# Side-chain swaps in a minibinder against phosphatase NudJ

NudJ is a phosphatase of the Nudix hydrolase family. The site considered here combined a helical stretch and its adjoining loop, near the end of the chain, with neighbouring strands and turns. It offered nonpolar patches, exposed backbone and scattered charges.

Target sequence: MFKPHVTVACVVQAEGHFLVVEEEINHRRLWNQPAGHLEADETLIQAAQRELFEETGIRATPQSFLQLHQWIAPDNTPFLRFCFTLDLPERLPTTPHDSDIACCHWLKPEVILQADCLRSPLVAASLVCYQRGQRYPLSLLEAFNWPFPDPA

Starting minibinder, 65 residues: MVIVFIKYLEDPDPFYKIRRVNSIEEIKRILDEEGYDVEYLQQEAASADNSIIVLDVRVRKKENQ

In silico complex, binder last:
């Protein structure tokens, strides 16, 4: 049975700057949007909120859905990446709580798009989608709960 | 300008090499100038506007004279 990895990500903008997490992977420092795997018993939106907090210390709810990317990583791991957006009125300070995150940066989009340390093509592609003004309502992603009540 | 993420086939390094070019044909020229013959090159993926492209590439180092 084919079981792709399901991940979430968030393009976070404030004051014309975009939030980037710098993660150490195999002795390399790579840039990504705040991102991570969907876990059991949470919605995609809840996962995006959780990863944003874990990787940056920011507590916020994504405002819109940006893009779904179906992707196969160089190690042949298949992914479905659900990317959201969040516009903040100001650049907030960051405090990563995940030991794999070395630091966070607020960067101009040209700095990100010219970087040689992007984790994947999806980092660049998601930013380009954002710059084109692409937005979808969160209601596109409906969490459909099972109707049975909890046992007493 | 096109941002090209290159996956070198049969390279154990799992990370992309990133190049910025005006066309995909520049990739073959750049690798040739760096001393490599391109044995295989295929576009694996592209963004909707083709500004971001993923290539699978296999190279062989050119023999010395």
């Amino acid at each position: 049975m084919f079981k792709p990895h399901v991940t979430v990500a968030c393009v976070v903008q404030a004051e014309g700057h975009f939030l980037v997490v710098e993660e150490e992977i195999n002795h390399r420092r790579l840039w990504n949007q705040p991102a991570g795997h969907l876990e059991a018993d949470e919605t995609l939106i809840q996962a995006a909120q959780r990863e944003l907090f874990e990787e940056t210390g920011i507590r916020a709810t994504p405002q819109s859905f940006l893009q779904l990317h179906q992707w196969i990583a160089p190690d042949n791991t298949p992914f479905l990446r659900f990317c959201f957006t969040l516009d903040l009125p100001e650049r907030l300070p960051t405090t990563p709580h995940d030991s794999d995150i070395a630091c966070c940066h607020w960067l101009k989009p040209e700095v990100i798009l010219q970087a040689d340390c992007l984790r994947s093509p999806l980092v660049a592609a998601s930013l380009v989608c954002y710059q084109r003004g692409q937005r979808y309502p969160l209601s596109l992603l409906e969490a459909f709960n099972w109707p049975f009540p909890d046992p007493a | 300008m096109v941002i090209v993420f290159i996956k070198y086939l049969e390279d154990p390094d799992p990370f992309y090499k990133i190049r910025r070019v005006n066309s995909i044909e520049e990739i073959k020229r750049i690798l040739d100038e760096e001393g490599y013959d391109v044995e295989y090159l295929q576009q694996e993926a592209a963004s909707a506007d083709n500004s971001i492209i993923v290539l699978d590439v296999r190279v062989r180092k050119k023999e010395n004279q």

The binder faced this site with its strands and loops. Its Phe5 lay against target Leu118, Ser120 and Pro121, while its Phe15 and Tyr16 reached toward the target's strands.

A script chose the swaps, and each candidate was compared with the parent sequence, the best design up to that point. Every structure, and every gain, loss or tie described here, was calculated rather than measured.

## F15L, R20M and V54A

Binder Phe15 touched target Ile25, Asn26, Arg28 and Leu30, and binder Val54 touched target Pro121. The binder's Arg20 hydrogen-bonded to the target backbone at Leu113, Gln114 and Ala115 and formed a salt bridge with Asp116.

The candidate was predicted to bind far worse, with no reliable pose. Two nonpolar side chains shrank and methionine could not reproduce arginine's polar bonds, so any of the swaps might have contributed.

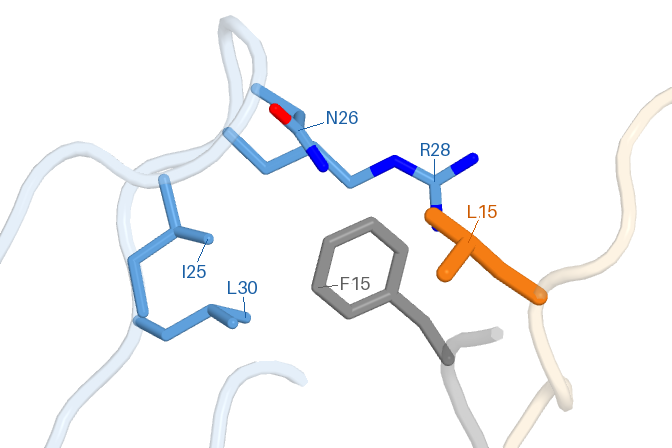
F15L overlaid on the parent pose, with the old side chain gray, the new one orange, and target Ile25, Asn26, Arg28 and Leu30 blue. In every panel, a dashed line is a polar contact in that particular model; the text counts only contacts that most of the models share.

## I18Y

Ile18, on the binder's second strand, rested against target Asp116.

The calculation disfavored the swap. Tyrosine kept that contact, reached target Leu118 and hydrogen-bonded to its backbone. These additions did not explain the loss, but showed that extra contacts need not improve a prediction.

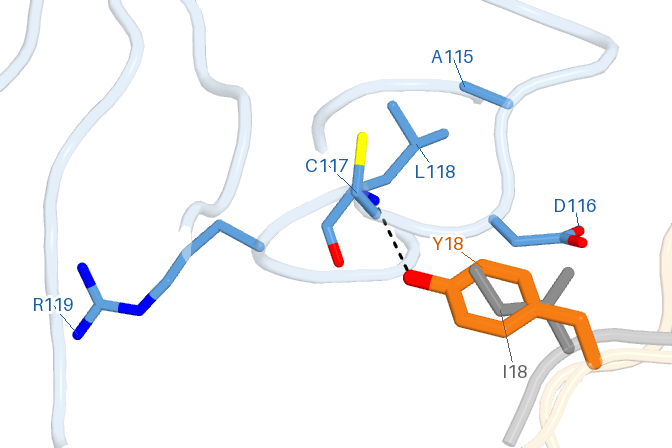
I18Y beside the target loop from Ala115 to Arg119.

## S51N

Ser51, in a binder loop, only grazed target Val128.

The swap was predicted to be neutral, and the parent sequence stayed. Asparagine found no lasting partner, and binder Ile3 and Ile52 lost contact with target Leu113 and Val128, respectively. This edge of the interface seemed tolerant.

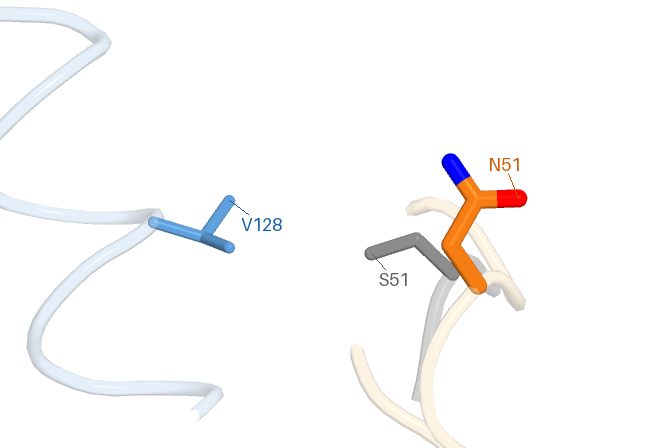
S51N near target Val128.

## F5Y, R20L and A45I

Binder Phe5 lay on target Leu118, Ser120 and Pro121, binder Arg20 held the target's Leu113–Asp116 segment, and binder Ala45 had no regular partner.

This candidate ranked far lower, and its placement was uncertain. Leucine could not supply arginine's hydrogen bonds or charge, though the added hydroxyl at position 5 or bulk at 45 might also have interfered.

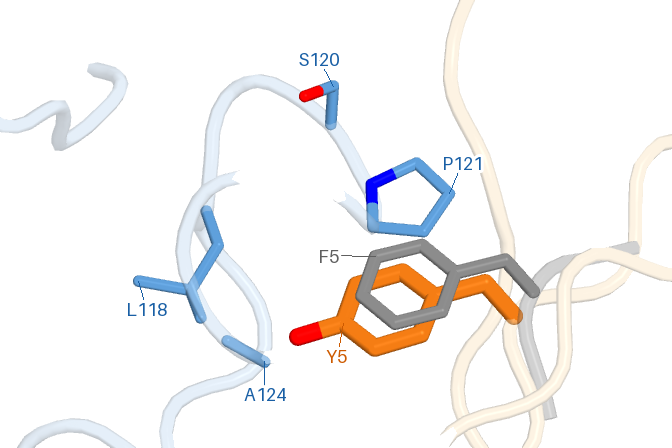
F5Y with target Leu118, Ser120, Pro121 and Ala124.

## P14H

Pro14, in the binder loop preceding the second strand, just brushed target Pro74.

The swap was predicted to be beneficial, and the candidate became the parent sequence. Histidine packed against target Pro74 and Asp75, plausibly because its polar ring could reach and suit this partly acidic turn. The gain came despite losing the salt bridge from binder Asp13 to target Arg28 and the contact of binder Ile52 with target Val128.

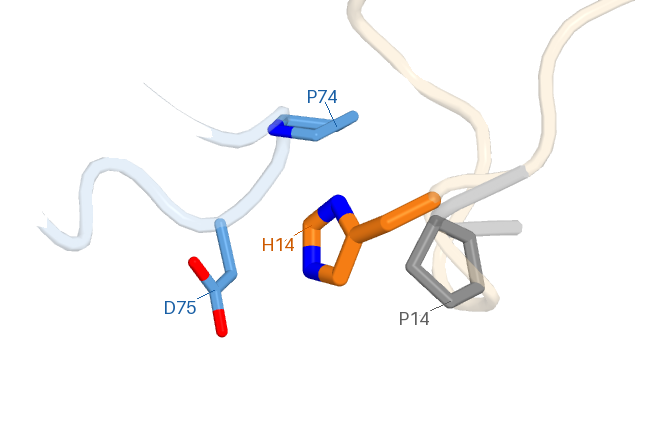
P14H beside target Pro74 and Asp75.

## I30V, E44M and N50L

Binder Glu44, on the third strand, lightly touched target Ile72. Binder Ile30, in the helix, and Asn50, in a loop, made no lasting contact.

The candidate came out behind in the prediction. The binder shifted, and none of the new side chains engaged the target consistently, leaving the cause unclear.

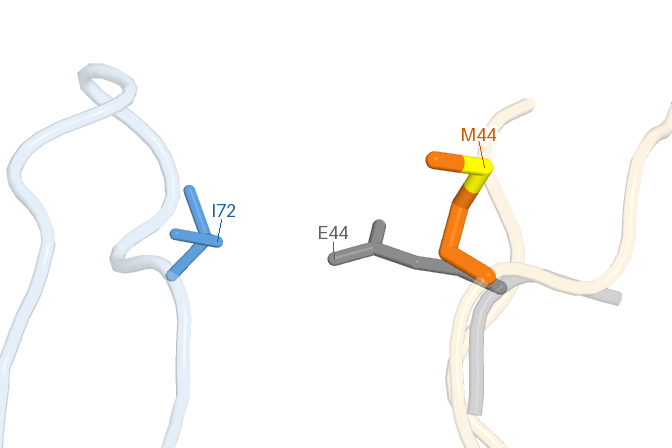
E44M near target Ile72.

## F5Y, H14R and R20K

In this parent sequence, Phe5 also reached target Ala124. Binder His14 met target Pro74 and Asp75, and binder Arg20 retained its backbone bonds and salt bridge.

The calculation strongly disfavored the combination and settled on no dependable pose. Lysine preserved the charge at position 20 but lacked the guanidinium group that lets arginine bond in several directions. That was one possible cause among three swaps.

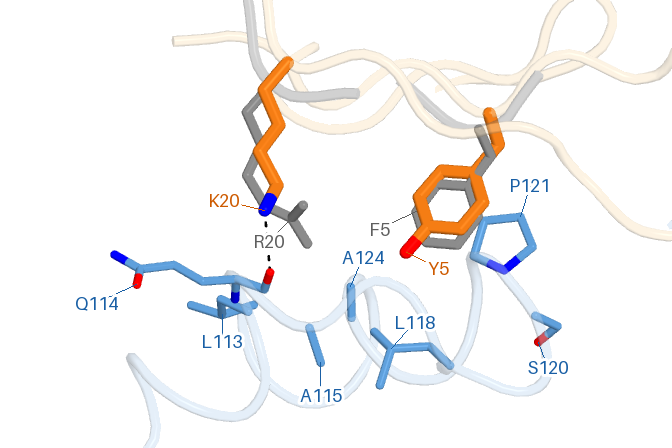
R20K and F5Y with target Leu113 to Ala115, Leu118, Ser120, Pro121 and Ala124.

## K7R, Y16R and I18V

Binder Lys7 touched target Pro74, binder Tyr16 lay on target Pro74, Ser120 and Pro121, and binder Ile18 met target Asp116 and Leu118.

Predicted binding was much worse, and no convincing complex emerged. Replacing a ring between prolines with a charged chain seemed a likely liability, although it was not tested alone.

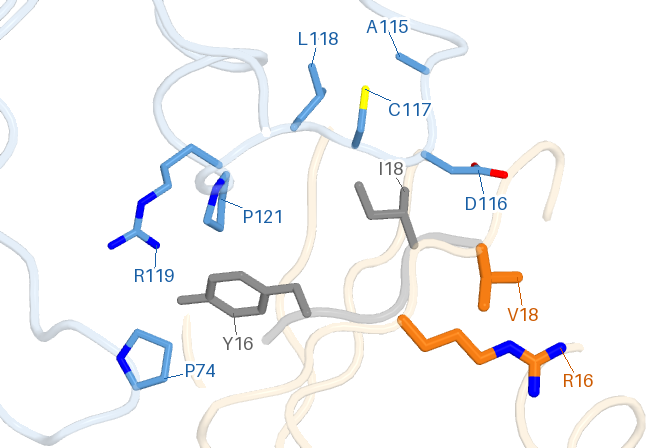
Y16R and I18V on the parent pose, with target Pro74, Ala115 to Arg119, and Pro121.

## I6V, H14P and D56E

Binder His14 rested on target Pro74 and Asp75, whereas binder Ile6 and Asp56 had no consistent partners.

The candidate ranked lower. Val6 and Glu56 stayed unengaged, and the restored proline only skimmed target Pro74. Binder Asp13 regained its salt bridge with target Arg28 and binder Lys7 bonded to the backbone of target Pro74, evidently without compensating. The result agreed with the earlier preference for histidine.

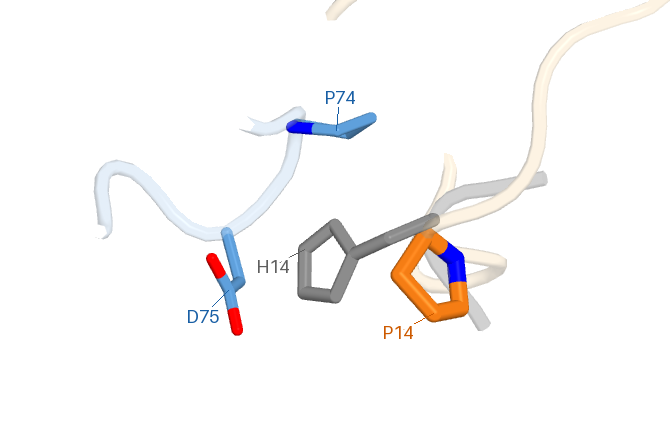
H14P beside target Pro74 and Asp75.

## F5Q, F15D and I52F

Binder Phe5 covered the patch around target Pro121, binder Phe15 touched target Asn26, Arg28 and Leu30, and binder Ile52 met target Ala124 and Ala125.

The set was predicted to be highly deleterious, leaving the pose unresolved. Exchanging two aromatic rings for polar groups probably sacrificed nonpolar packing, and the larger residue at 52 may have crowded the target helix.

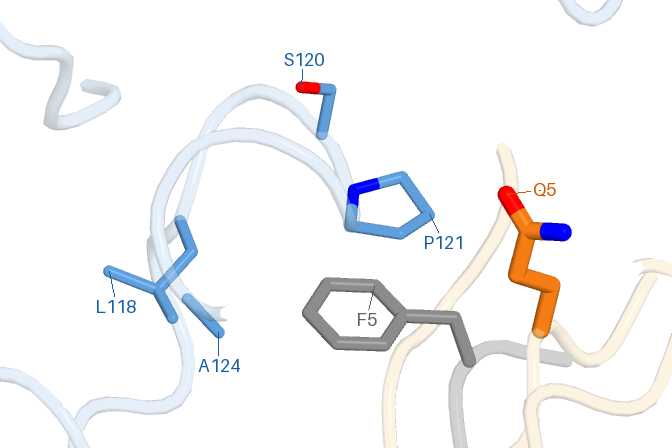
F5Q on the parent pose, with target Leu118, Ser120, Pro121 and Ala124.

## Y16E

The ring of binder Tyr16 spanned target Pro74, Ser120 and Pro121.

With this swap alone, the candidate fell far behind in the prediction and had no trustworthy pose. Proline rings pack well against aromatic faces. Glutamate offered no such face and would probably have buried a charge, which is costly away from water.

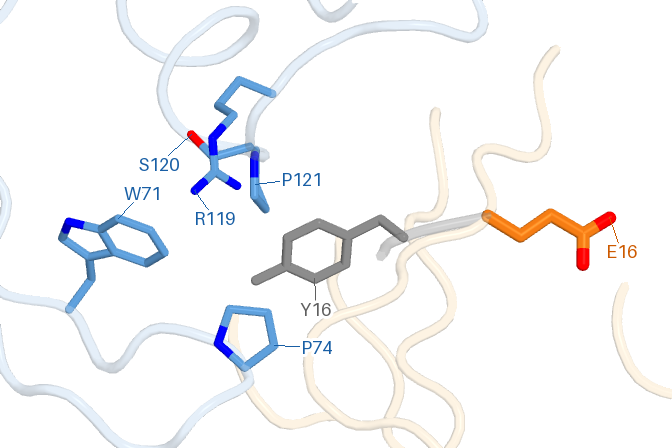
Y16E on the parent pose, with target Trp71, Pro74 and Arg119 to Pro121.

## F5L, I18V and D49F

Binder Phe5 lay on the patch around target Pro121, binder Ile18 touched target Asp116 and Leu118, and binder Asp49 formed a salt bridge with target Arg132.

The candidate ranked much lower and could not be placed reliably. Positions 5 and 18 stayed nonpolar but shrank, suggesting that shape mattered, although the removal of Asp49's charge confounded that reading.

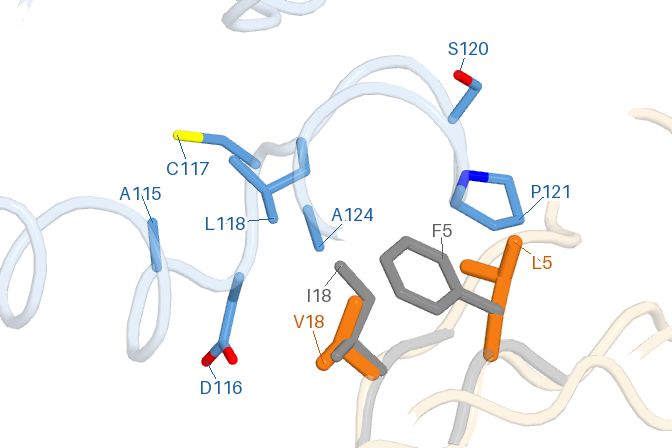
F5L and I18V on the parent pose, with target Ala115 to Leu118, Ser120, Pro121 and Ala124.

## F5T, I18L and R20M

Binder Phe5, Ile18 and Arg20 together lined the target stretch from Leu113 to Ala124.

These swaps were heavily disfavored by the calculation, which gave no clear binding arrangement. Losing the ring and the arginine together may have weakened neighbouring anchors, obscuring any effect of leucine.

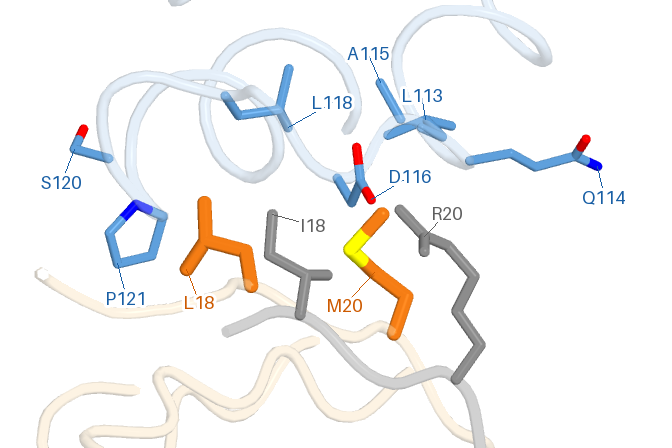
I18L and R20M with target Leu113 to Asp116, Leu118, Ser120 and Pro121.

## F5N, Y16E and I52P

Binder Phe5 and Tyr16 shared target Ser120 and Pro121, while binder Ile52 touched target Ala124 and Ala125.

The candidate was predicted to bind far worse, without a credible pose. Y16E had already produced such a result alone, so little could be learned about the others, though proline commonly disrupts strands.

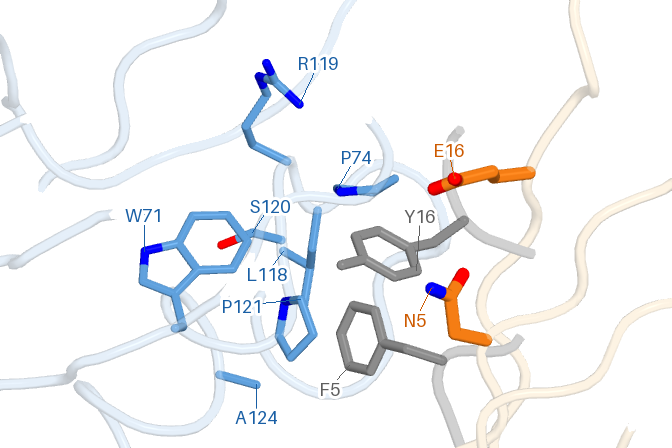
Y16E and F5N on the parent pose, with target Trp71, Pro74, Leu118 to Pro121, and Ala124.

## K7A, H14F and I18T

Binder Lys7 and His14 both touched target Pro74, with His14 also reaching Asp75. Binder Ile18 lay against target Asp116 and Leu118.

The prediction put this candidate well behind, its position undetermined. Shorter side chains at 7 and 18 may have left gaps, and phenylalanine lacked histidine's polarity beside the target aspartate.

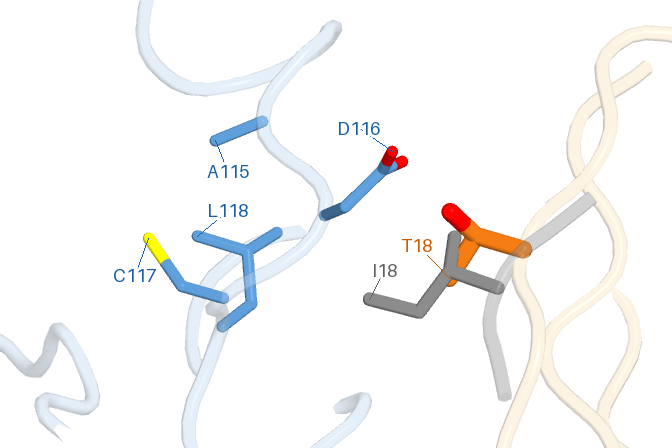
I18T on the parent pose, with target Ala115 to Leu118.

## V38I, E44M and N50L

Binder Glu44 made only glancing contact with target Ile72. Binder Val38, on the same strand, and Asn50 had no regular partners.

The candidate was predicted to bind far better and became the parent sequence. The binder shifted, and its Met44 packed against target Trp71 and Leu122, a nonpolar surface suited to a flexible, uncharged chain. Ile38 and Leu50 stayed unengaged. Binder Tyr16 gained target Trp71, and binder Ala45 gained target Ala125 and Val128. Binder His14, Asp49 and Ile52 lost their contacts with target Pro74, Arg132 and Ala124, respectively.

E44M and N50L had ranked lower when combined with I30V, so methionine could not take sole credit. Its packing apparently depended on the pose, which residues away from the interface may have influenced.

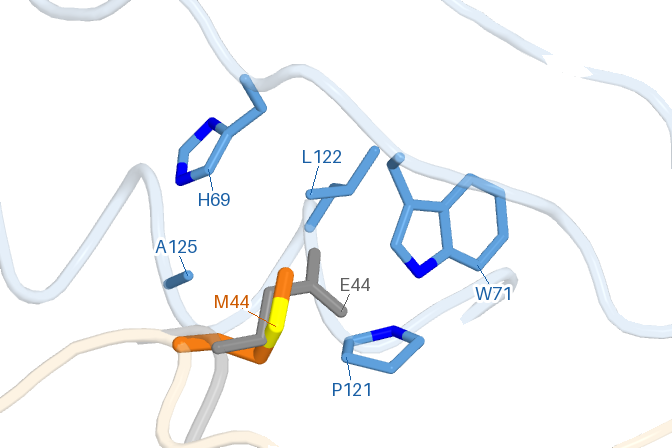
E44M with the earlier binder overlaid on the candidate's pose, beside target His69, Trp71, Pro121, Leu122 and Ala125.

## F5N, H14K and S47W

Binder Phe5 still covered the patch around target Pro121, binder His14 touched target Asp75, and binder Ser47 skirted target Val128 and Arg132.

The combination was predicted to be strongly deleterious, with no well-defined pose. Asparagine probably left the nonpolar patch poorly covered, and tryptophan may have been too bulky beside the helix.

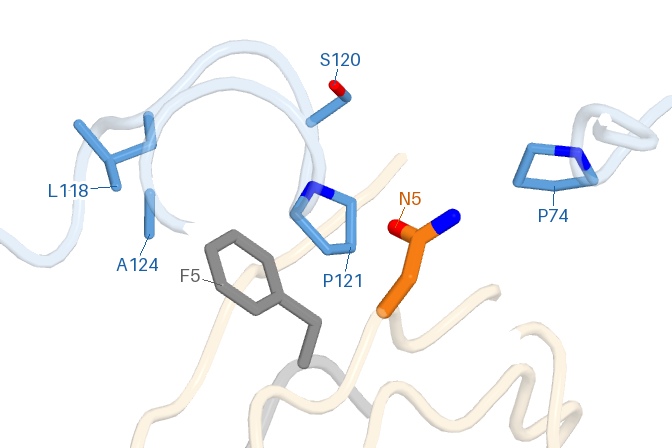
F5N with target Pro74, Leu118, Ser120, Pro121 and Ala124.

## Y16W, A48T and V54K

Binder Tyr16 lay among target Trp71, Pro74, Ser120 and Pro121. Binder Ala48 grazed target Arg132, and binder Val54 rested on target Pro121 and Ala124.

This candidate ranked far lower and lacked a reliable pose. Tryptophan may have overfilled tyrosine's space, or lysine may have forced a charge into nonpolar packing.

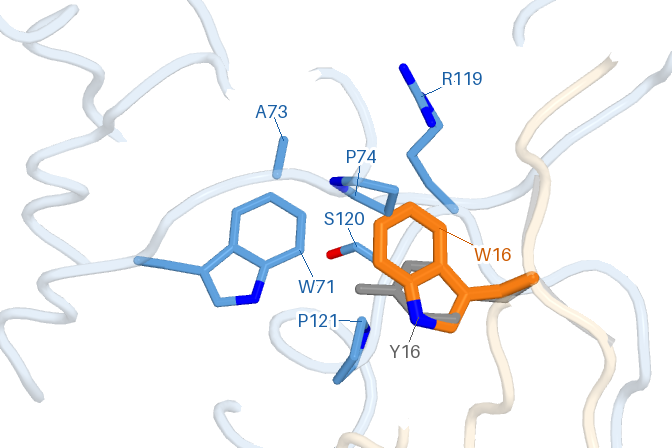
Y16W on the parent pose, with target Trp71, Ala73, Pro74 and Arg119 to Pro121.

## The resulting design

The best design carried P14H, V38I, E44M and N50L. It ranked far above the start, with a confidently predicted interface.

Final sequence: MVIVFIKYLEDPDHFYKIRRVNSIEEIKRILDEEGYDIEYLQQMAASADLSIIVLDVRVRKKENQ

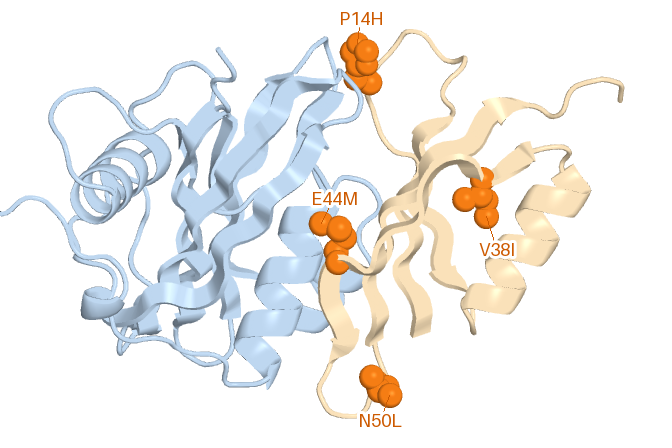
The final complex, with the target pale blue, the binder pale orange and side chains differing from the start as orange spheres.

## What the predictions favored at this site

The predictions favored close nonpolar packing around target Pro121, supplied by binder Phe5, Tyr16 and Val54. An aromatic ring at 16 had the most direct support. Every candidate replacing Phe5 or Arg20 ranked far lower, but each carried other swaps too.

Around this centre, the favored design placed Met44 on target Trp71 and Leu122, a small Ala45 against target Ala125 and Val128, an aliphatic Ile18 against target Asp116 and Leu118, and an aromatic Phe15 over target Ile25, Asn26, Arg28 and Leu30. On the polar side, binder Arg20 engaged target Asp116 and the nearby backbone, and binder His14 met target Asp75. Binder Asp56 hydrogen-bonded to target Trp71, and binder Arg58 to the backbone of target Ile72.

The salt bridges to target Arg28 and Arg132 appeared dispensable. The calculations argued against glutamate at 16 and tyrosine at 18 and, less directly, against shrinking the central nonpolar side chains or making them polar.